# An Antibody Fv Against a Bacteroidota Peptidyl-Prolyl Isomerase

The target, a peptidyl-prolyl cis-trans isomerase from Bacteroidota or one domain of it: MITTASGLQYKTLKEGTGDKAKSGDEVFIHETMSYRNDSLLFDSRTLPTPVKVLIGGNQAIKGVDEGLRGMQQGEIRKMIVPPALSKRSGNPTFPHPDSVLVYEVELIEIVK

The starting Fv, heavy and light variable domains: VH: QVQLVQSGAEVKKPGASVKVSCKASGYNILVGQLHWVRQAPGQGLEWIGKIATATGNTHFNQKFEDRATLTVDRSTSTVYMELSSLRSEDTAVYYCAKSRMYYFDYWGQGTTVTVSS VL: DIQMTQSPSSLSASVGDRVTITCRTSGNKNILLAWYQQKPGKAPKLLIYNTDDLKDAVPSRFSGSGSGTDYTLTISSLQPEDFATYYCQHGDDEYSTFGGGTKVEIK

Predicted complex (target, then binder):
């Protein structure tokens, strides 16, 4: 596990290859989201296509946006996201705003 | 708390179809995928296919693609696997399983399907 | 599709033995592997996911390791309840594949 200055923790589960994703890139990902107790909240593999995210474009929570940077295509990262890095517009109660969230993010493609 | 409960044992003749149910509880089945895996007597595990429960999209092991159908009834939190044109080689225990990413964290109890003349 | 060769297909061991089961892949790149335990008449049970992560409530005598084409499940000190068949498994967006299984029998 690596801990960044923001308090994000991550670990590479499966290495990728090629260019590293950076701010300004559009990427396609698959992700799981859970609480620490492994209660699965979402697996994007239930969607018709991978999720598109503009890195740096406020389209993912702050922790996931940070954790995407430096990922290579085919890489899978486990990300442990403290509450401060998971703030969502509208102040929703789901997922619980004070909970640590655990993500497993697969970078499918970097759009050139 | 996650539980997958399957329908009871089936005895079928060659050429018939079988439909096995898998009812999920303890989580929202629409957040991910459900898979089907079978095991013939004395044999290993064989993946049949999967369904993305929010969309109904499916993928199959090529061996089963022309005979297997997976469906979801969202109102009852139940996935169904139908296998047609049954042969004696289809005699097996059929499992449903919940995935997370690409691995199976919870399994149903299994449904024995016996195909005999 | 990645093919997986699991070895040995069976083994005999005594309580207290260290047991190592291998899963070799046909690919040339790292994968994430899962390991399952199955007892007669029961559904498989997840032991190890993401190659080396232990599922909750699984005893710490079980461990997973590997990279590239070679992956292992190790039981550091075999217990009576560990006599079972073990399967490795890998999947991607389209497919999932199991190894052929390793039956661990009492000697």
């Amino acid at each position: 596990m690596i801990t960044t200055a923001s308090g994000l923790q991550y670990k590479t589960l499966k290495e990728g290859t090629g260019d590293k994703a950076k701010s300004g890139d559009e990427v396609f990902i698959h992700e799981t989201m859970s609480y620490r107790n492994d209660s699965l909240l979402f697996d994007s593999r239930t969607l018709p296509t991978p999720v598109k995210v503009l890195i740096g474009g406020n389209q993912a929570i702050k922790g996931v946006d940070e954790g995407l940077r430096g990922m290579q295509q085919g890489e899978i990262r486990k990300m442990i996201v403290p509450p401060a890095l998971s703030k969502r517009s509208g102040n929703p109660t789901f997922p619980h705003p004070d909970s640590v969230l655990v993500y497993e993010v697969e970078l499918i493609e970097i759009v050139k | 708390q996650v539980q997958l409960v399957q329908s009871g044992a089936e005895v079928k003749k060659p050429g018939a179809s079988v439909k096995v149910s898998c009812k999920a509880s303890g989580y929202n089945i629409l957040v991910g995928q459900l898979h089907w895996v079978r095991q013939a007597p004395g044999q290993g595990l064989e993946w049949i296919g999967k369904i993305a429960t929010a969309t109904g999209n499916t993928h199959f092991n090529q061996k089963f693609e022309d005979r297997a159908t997976l469906t979801v009834d969202r109102s009852t939190s139940t996935v169904y696997m139908e296998l047609s044109s049954l042969r004696s080689e289809d005699t097996a225990v059929y499992y449903c399983a919940k995935s997370r990413m690409y691995y199976f964290d919870y399994w149903g109890q299994g449904t024995t399907v016996t195909v005999s003349s | 599709d990645i093919q997986m060769t699991q070895s040995p297909s069976s083994l005999s061991a005594s309580v207290g033995d260290r047991v190592t089961i291998t899963c070799r892949t046909s690919g040339n790149k790292n994968i994430l592997l899962a390991w399952y335990q199955q007892k007669p008449g029961k559904a498989p049970k997840l032991l190890i996911y993401n190659t080396d992560d232990l599922k909750d409530a699984v005893p710490s005598r079980f461990s997973g390791s590997g990279s590239g084409t070679d992956y292992t499940l190790t039981i550091s000190s075999l217990q009576p309840e560990d006599f079972a068949t073990y399967y490795c498994q890998h999947g991607d967006d389209e497919y999932s594949t199991f190894g052929g299984g390793t039956k661990v029998e009492i000697k």

Numbering runs sequentially along each chain. Antibody residues are marked heavy or light, and all others belong to the target. Every structure and outcome here was predicted by computer, and none was tested experimentally.

The site combined a strand surface bearing Glu104 and Glu106 with the stretch from Asp38 to Pro48, which includes helical Arg45 and Thr46. The antibody's CDR-H1 and CDR-H2 loops converged on Thr46, CDR-H3 reached Arg45 and both glutamates, and light Leu32 rested on Leu13, Lys14 and Ile76.

## CDR-H3 and the target's Glu104

Heavy Y103R, in CDR-H3, was predicted to bind far worse than the start. The tyrosine had only grazed Glu104, whereas arginine formed a salt bridge with it, and further bridges appeared on the light chain. However, heavy Val31 and heavy Gly32 lost their backbone hydrogen bonds to Asp43 and Thr46, and heavy Gln33 stopped packing against Arg45. These CDR-H1 losses apparently outweighed the new charge pairs.

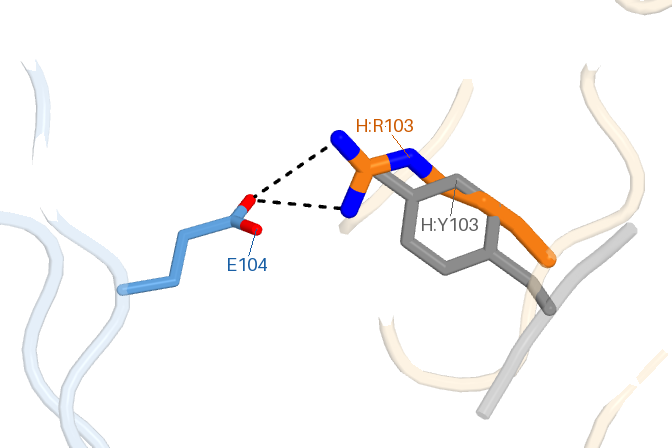
Heavy Y103R beside Glu104, with the old side chain in gray, the new one in orange and the target in blue. Here and below, any dashes link polar atoms that lie close in one sampled model; the text follows the consensus of the predictions, so the two can differ.

Heavy R100H, in the same loop, was superior by the score and became the working design. Arginine had bridged to Asp38 and Glu104 and hydrogen-bonded to Ser34 and the Asp38 backbone. Histidine exchanged these for a hydrogen bond to Glu104 and packing against Thr32, while staying on Leu40. A compact polar ring may suit this partly nonpolar spot better than a long, charged chain that is costly to desolvate.

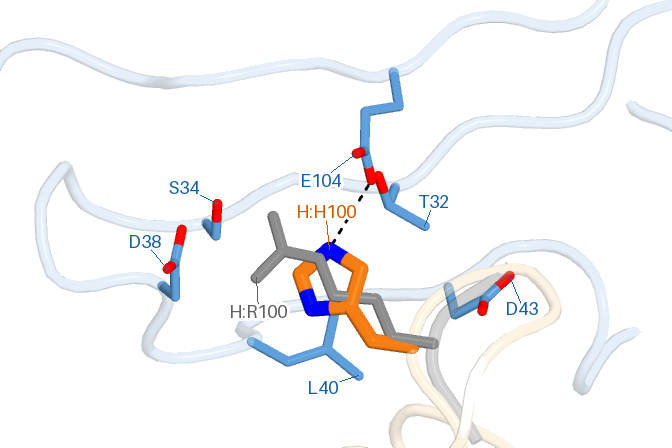
Heavy R100H among target Thr32, Ser34, Asp38, Leu40 and Glu104.

## The heavy and light loops across the site

Heavy V31P + A52F + N57H with light D53G was predicted to bind far worse, and no reliable pose emerged. Heavy Val31 had lain against Leu40 and Leu41 while pairing its backbone with that of Asp43, and heavy Ala52 had touched Thr46. The other two positions were peripheral. Proline restricts the backbone and phenylalanine could crowd Thr46, but neither effect was isolated.

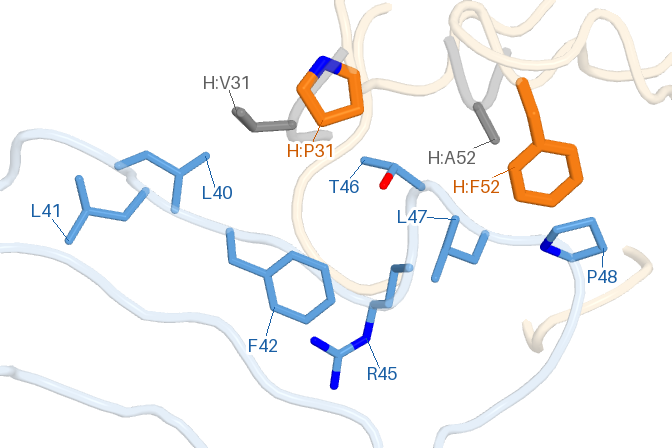
Heavy V31P + A52F near target Leu40, Leu41, Arg45 and Thr46.

Heavy G32Q + N57S + Y102P with light L32A was greatly inferior by the score and could not be placed with confidence. It removed the heavy Tyr102 side chain, which had both packed against and hydrogen-bonded to Arg45 and Glu106. It also shortened the light-chain leucine covering Leu13 and Ile76 and enlarged the heavy-chain glycine beside Thr46. Any of these could have been costly.

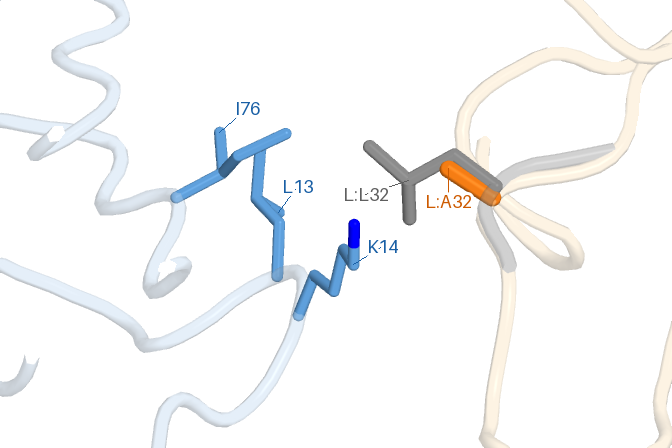
Light L32A, laid onto the earlier design's pose, with target Leu13, Lys14 and Ile76.

Heavy L30N + H100N + Y103N with light Y49H was also predicted to bind far worse, its docking uncertain. Of the residues replaced, only heavy His100 had made substantial contact, so the loss of its ring from Thr32 and Leu40 is a plausible but unproven cause.

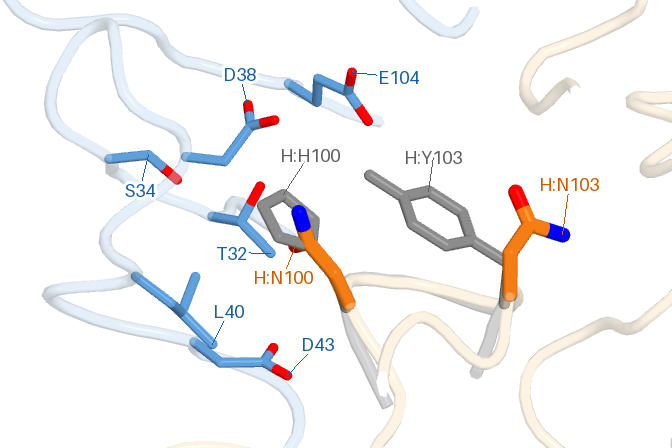
Heavy H100N + Y103N near target Thr32, Asp38, Leu40 and Glu104.

By the score, heavy Y102T with light L32Y + N50H + D53K was far inferior, and it found no settled orientation. Threonine probably could not span Arg45 and Glu106 as tyrosine had. The mutant also altered light Asn50, a hydrogen-bond partner of Glu104, added bulk beside Leu13 and put a positive charge near Lys11, so the blame could not be apportioned.

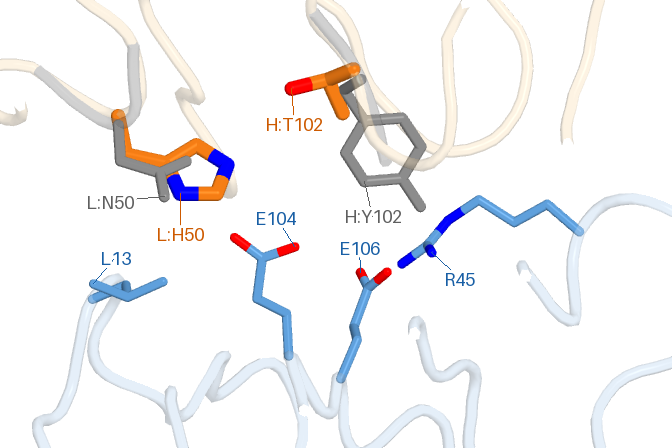
Light N50H and heavy Y102T, laid onto the earlier design's pose, with target Leu13, Arg45, Glu104 and Glu106.

## Around the target's Arg45 and Thr46

Heavy A54N, in CDR-H2, was predicted to bind worse. Alanine had nestled against Thr46 and bonded to it through the backbone, while asparagine merely brushed Thr46 and Leu47. Heavy Gly32 also lost its bond to Thr46, and heavy Thr55 its packing against Leu47. The larger polar side chain seems to have held both loops slightly away.

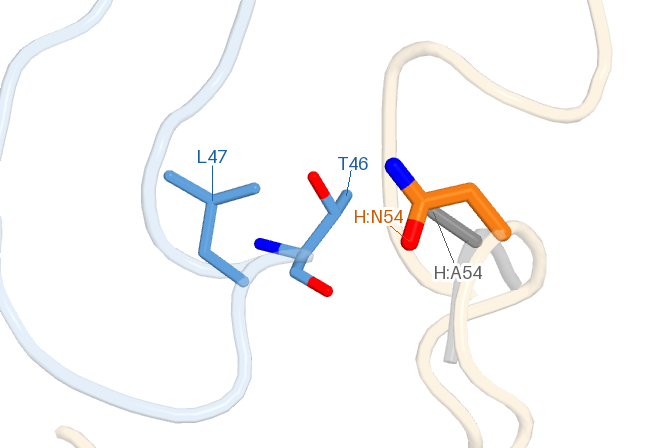
Heavy A54N beside target Thr46 and Leu47.

Heavy L30K + V31T + S99K with light Y49P proved much inferior by the score. Heavy Thr31 still packed against Leu40 and Leu41, but bonded to the Leu40 backbone instead of Asp43. The other new residues made little or no contact. Heavy Tyr106 gained a hydrogen bond to Asp38, yet heavy Asp105 brought a like charge near it, and heavy Gly32 and heavy Ala54 lost their bonds to Thr46. The pattern suggests a shifted interface, with no single mutation clearly responsible.

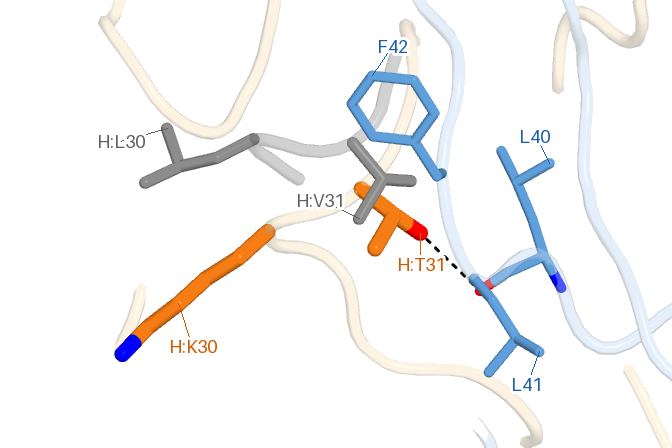
Heavy L30K + V31T near target Leu40, Leu41 and Phe42.

Heavy Q33L + Y103R with light I31L + D53E was predicted to bind better, and all four mutations joined heavy R100H in the working design. In CDR-H1, leucine gave up glutamine's hydrogen bond to the Arg45 backbone but packed against both Arg45 and Thr46. Heavy Arg103 paired with Glu104. In CDR-L2, where aspartate had only skimmed Lys11, the longer glutamate reached Lys78 to form a salt bridge. Light position 31 made no lasting contact before or after.

Elsewhere, heavy His100 added packing against Asp38, and light Asp93 bridged to Arg45. Heavy Y103R had been damaging alone, but here the CDR-H1 backbone bonds survived. Its effect probably depended on its companions or on the earlier removal of nearby heavy Arg100.

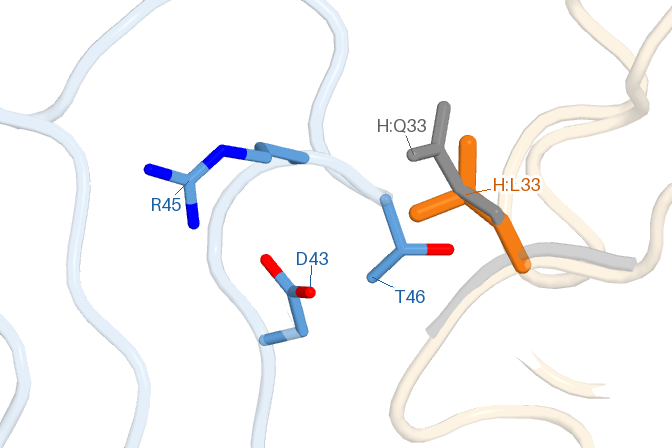
Heavy Q33L with target Asp43, Arg45 and Thr46.

Heavy G32K was inferior by the score to this new working design. Lysine leaned on Thr46 but lacked glycine's backbone bond to it, and neighboring heavy Val31 lost its hold on Leu40, Leu41 and Asp43. A new bond from heavy His100 to Ser34 did not compensate. CDR-H1 may need glycine's small size or backbone freedom to lie close.

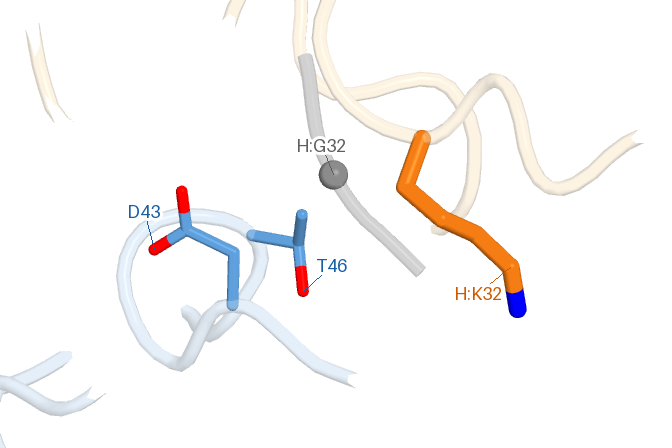
Heavy G32K beside target Asp43 and Thr46.

## CDR-H3 and its flanking loops

Heavy R103K was predicted to bind far worse. Lysine preserved the salt bridge to Glu104, but heavy Val31, Gly32 and Ala54 all lost backbone bonds, and light Glu53 came near the like-charged Glu104. Charge alone was evidently insufficient, and arginine's broad, flat guanidinium group may have set a geometry that lysine could not.

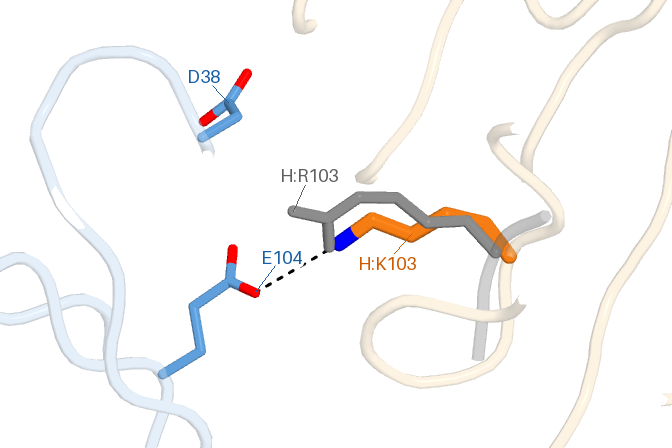
Heavy R103K with target Asp38 and Glu104.

Heavy V31I left the score essentially unchanged, and valine was retained. Isoleucine reproduced the packing against Leu40 and Leu41 and the backbone bond to Asp43, suggesting that either branched hydrophobic residue fits. Light Asp93 lost both an attraction to Arg45 and a repulsion from Glu106.

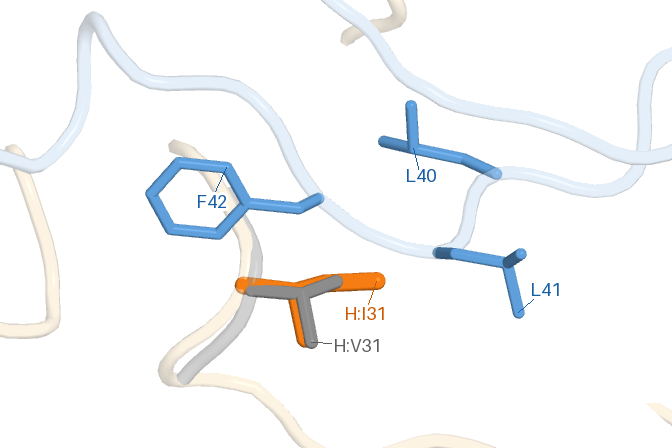
Heavy V31I with target Leu40, Leu41 and Phe42.

Light N30L, in CDR-L1, was predicted to bind worse. Asparagine had made glancing contact with Lys14 and Glu15, and leucine made none that persisted. Heavy Gly32, Ala54 and Met101 lost backbone bonds, a distant effect that the local contacts do not explain.

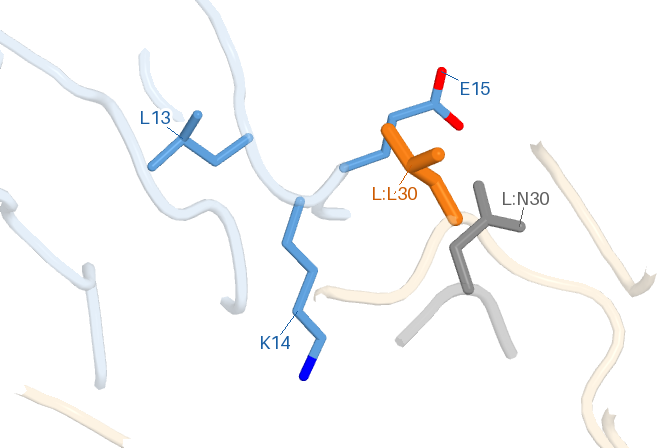
Light N30L near target Leu13, Lys14 and Glu15.

Heavy R103L was far inferior by the score. Leucine could not pair with Glu104 and fell out of steady contact. Heavy Gly32 and heavy Ala54 again lost their bonds to Thr46, and heavy Lys98 its packing against Leu40. In this background, arginine seemed to help seat the whole heavy chain.

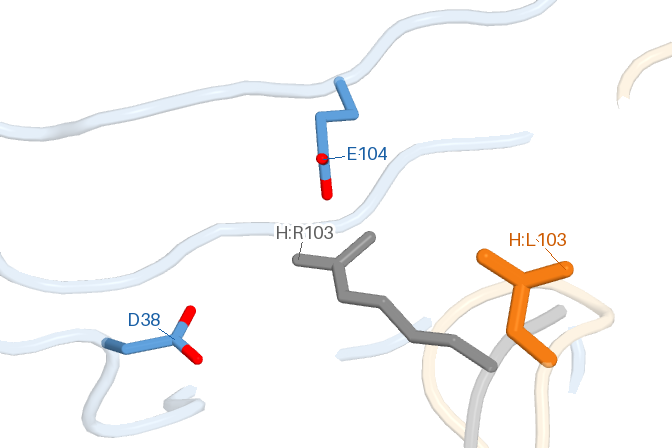
Heavy R103L with target Asp38 and Glu104.

Heavy T53A + Y102D + R103I with light E53K was predicted to bind far worse and yielded no trustworthy pose. Heavy Thr53 had scarcely met Thr46, but the other positions had been well engaged. Aspartate would face acidic Glu106, isoleucine could not bridge to Glu104, and lysine would face basic Lys78. Each mismatch may have contributed.

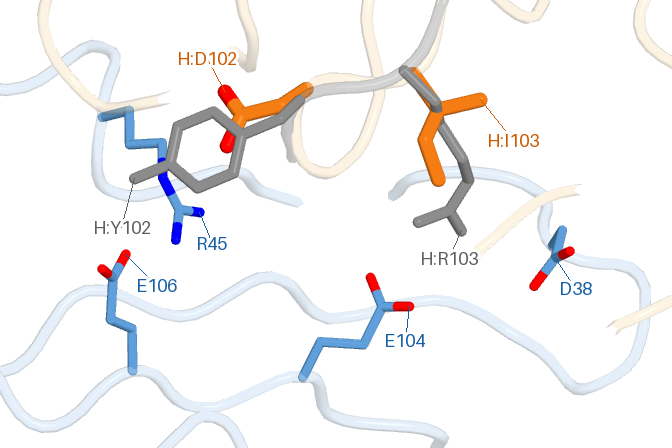
Heavy Y102D + R103I, laid onto the earlier design's pose, with target Asp38, Arg45, Glu104 and Glu106.

## The whole interface

The best design carried heavy Q33L + R100H + Y103R and light I31L + D53E. It was predicted to bind better than the start, with a confidently modelled interface.

Its sequence: VH: QVQLVQSGAEVKKPGASVKVSCKASGYNILVGLLHWVRQAPGQGLEWIGKIATATGNTHFNQKFEDRATLTVDRSTSTVYMELSSLRSEDTAVYYCAKSHMYRFDYWGQGTTVTVSS VL: DIQMTQSPSSLSASVGDRVTITCRTSGNKNLLLAWYQQKPGKAPKLLIYNTDELKDAVPSRFSGSGSGTDYTLTISSLQPEDFATYYCQHGDDEYSTFGGGTKVEIK

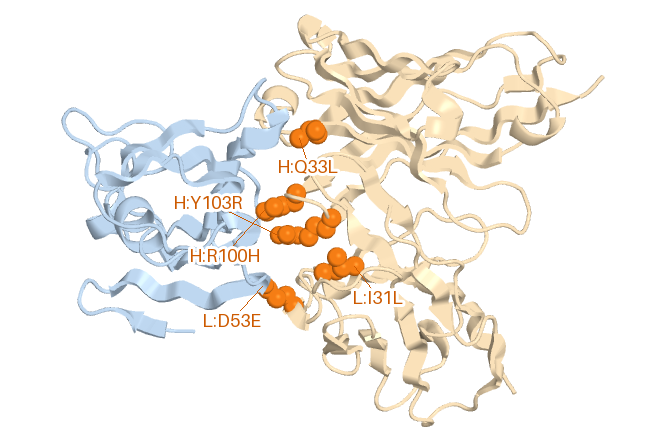
The final complex, with the target in pale blue, the Fv in pale orange and the side chains that differ from the start as orange spheres.

The predictions favor a binder whose backbone lies close against the target's Asp43 and Thr46. That calls for valine or isoleucine at heavy 31, over Leu40 and Leu41, with glycine at heavy 32 and a small residue such as alanine at heavy 54. Every inferior mutant that kept a pose had lost the backbone bond from heavy position 32 to Thr46.

At Glu104 they favor histidine over arginine at heavy 100. Arginine is preferred at heavy 103, though only in the setting that included that histidine, heavy Leu33 against Arg45 and Thr46, and light Glu53 opposite Lys78. Aromatic heavy Tyr102 and hydrophobic light Leu32 appear worth keeping, although they were changed only alongside other residues. The predictions disfavor added bulk at heavy 32 or 54, lysine or leucine at heavy 103, leucine at light 30, and salt bridges gained at the expense of the backbone hydrogen bonds.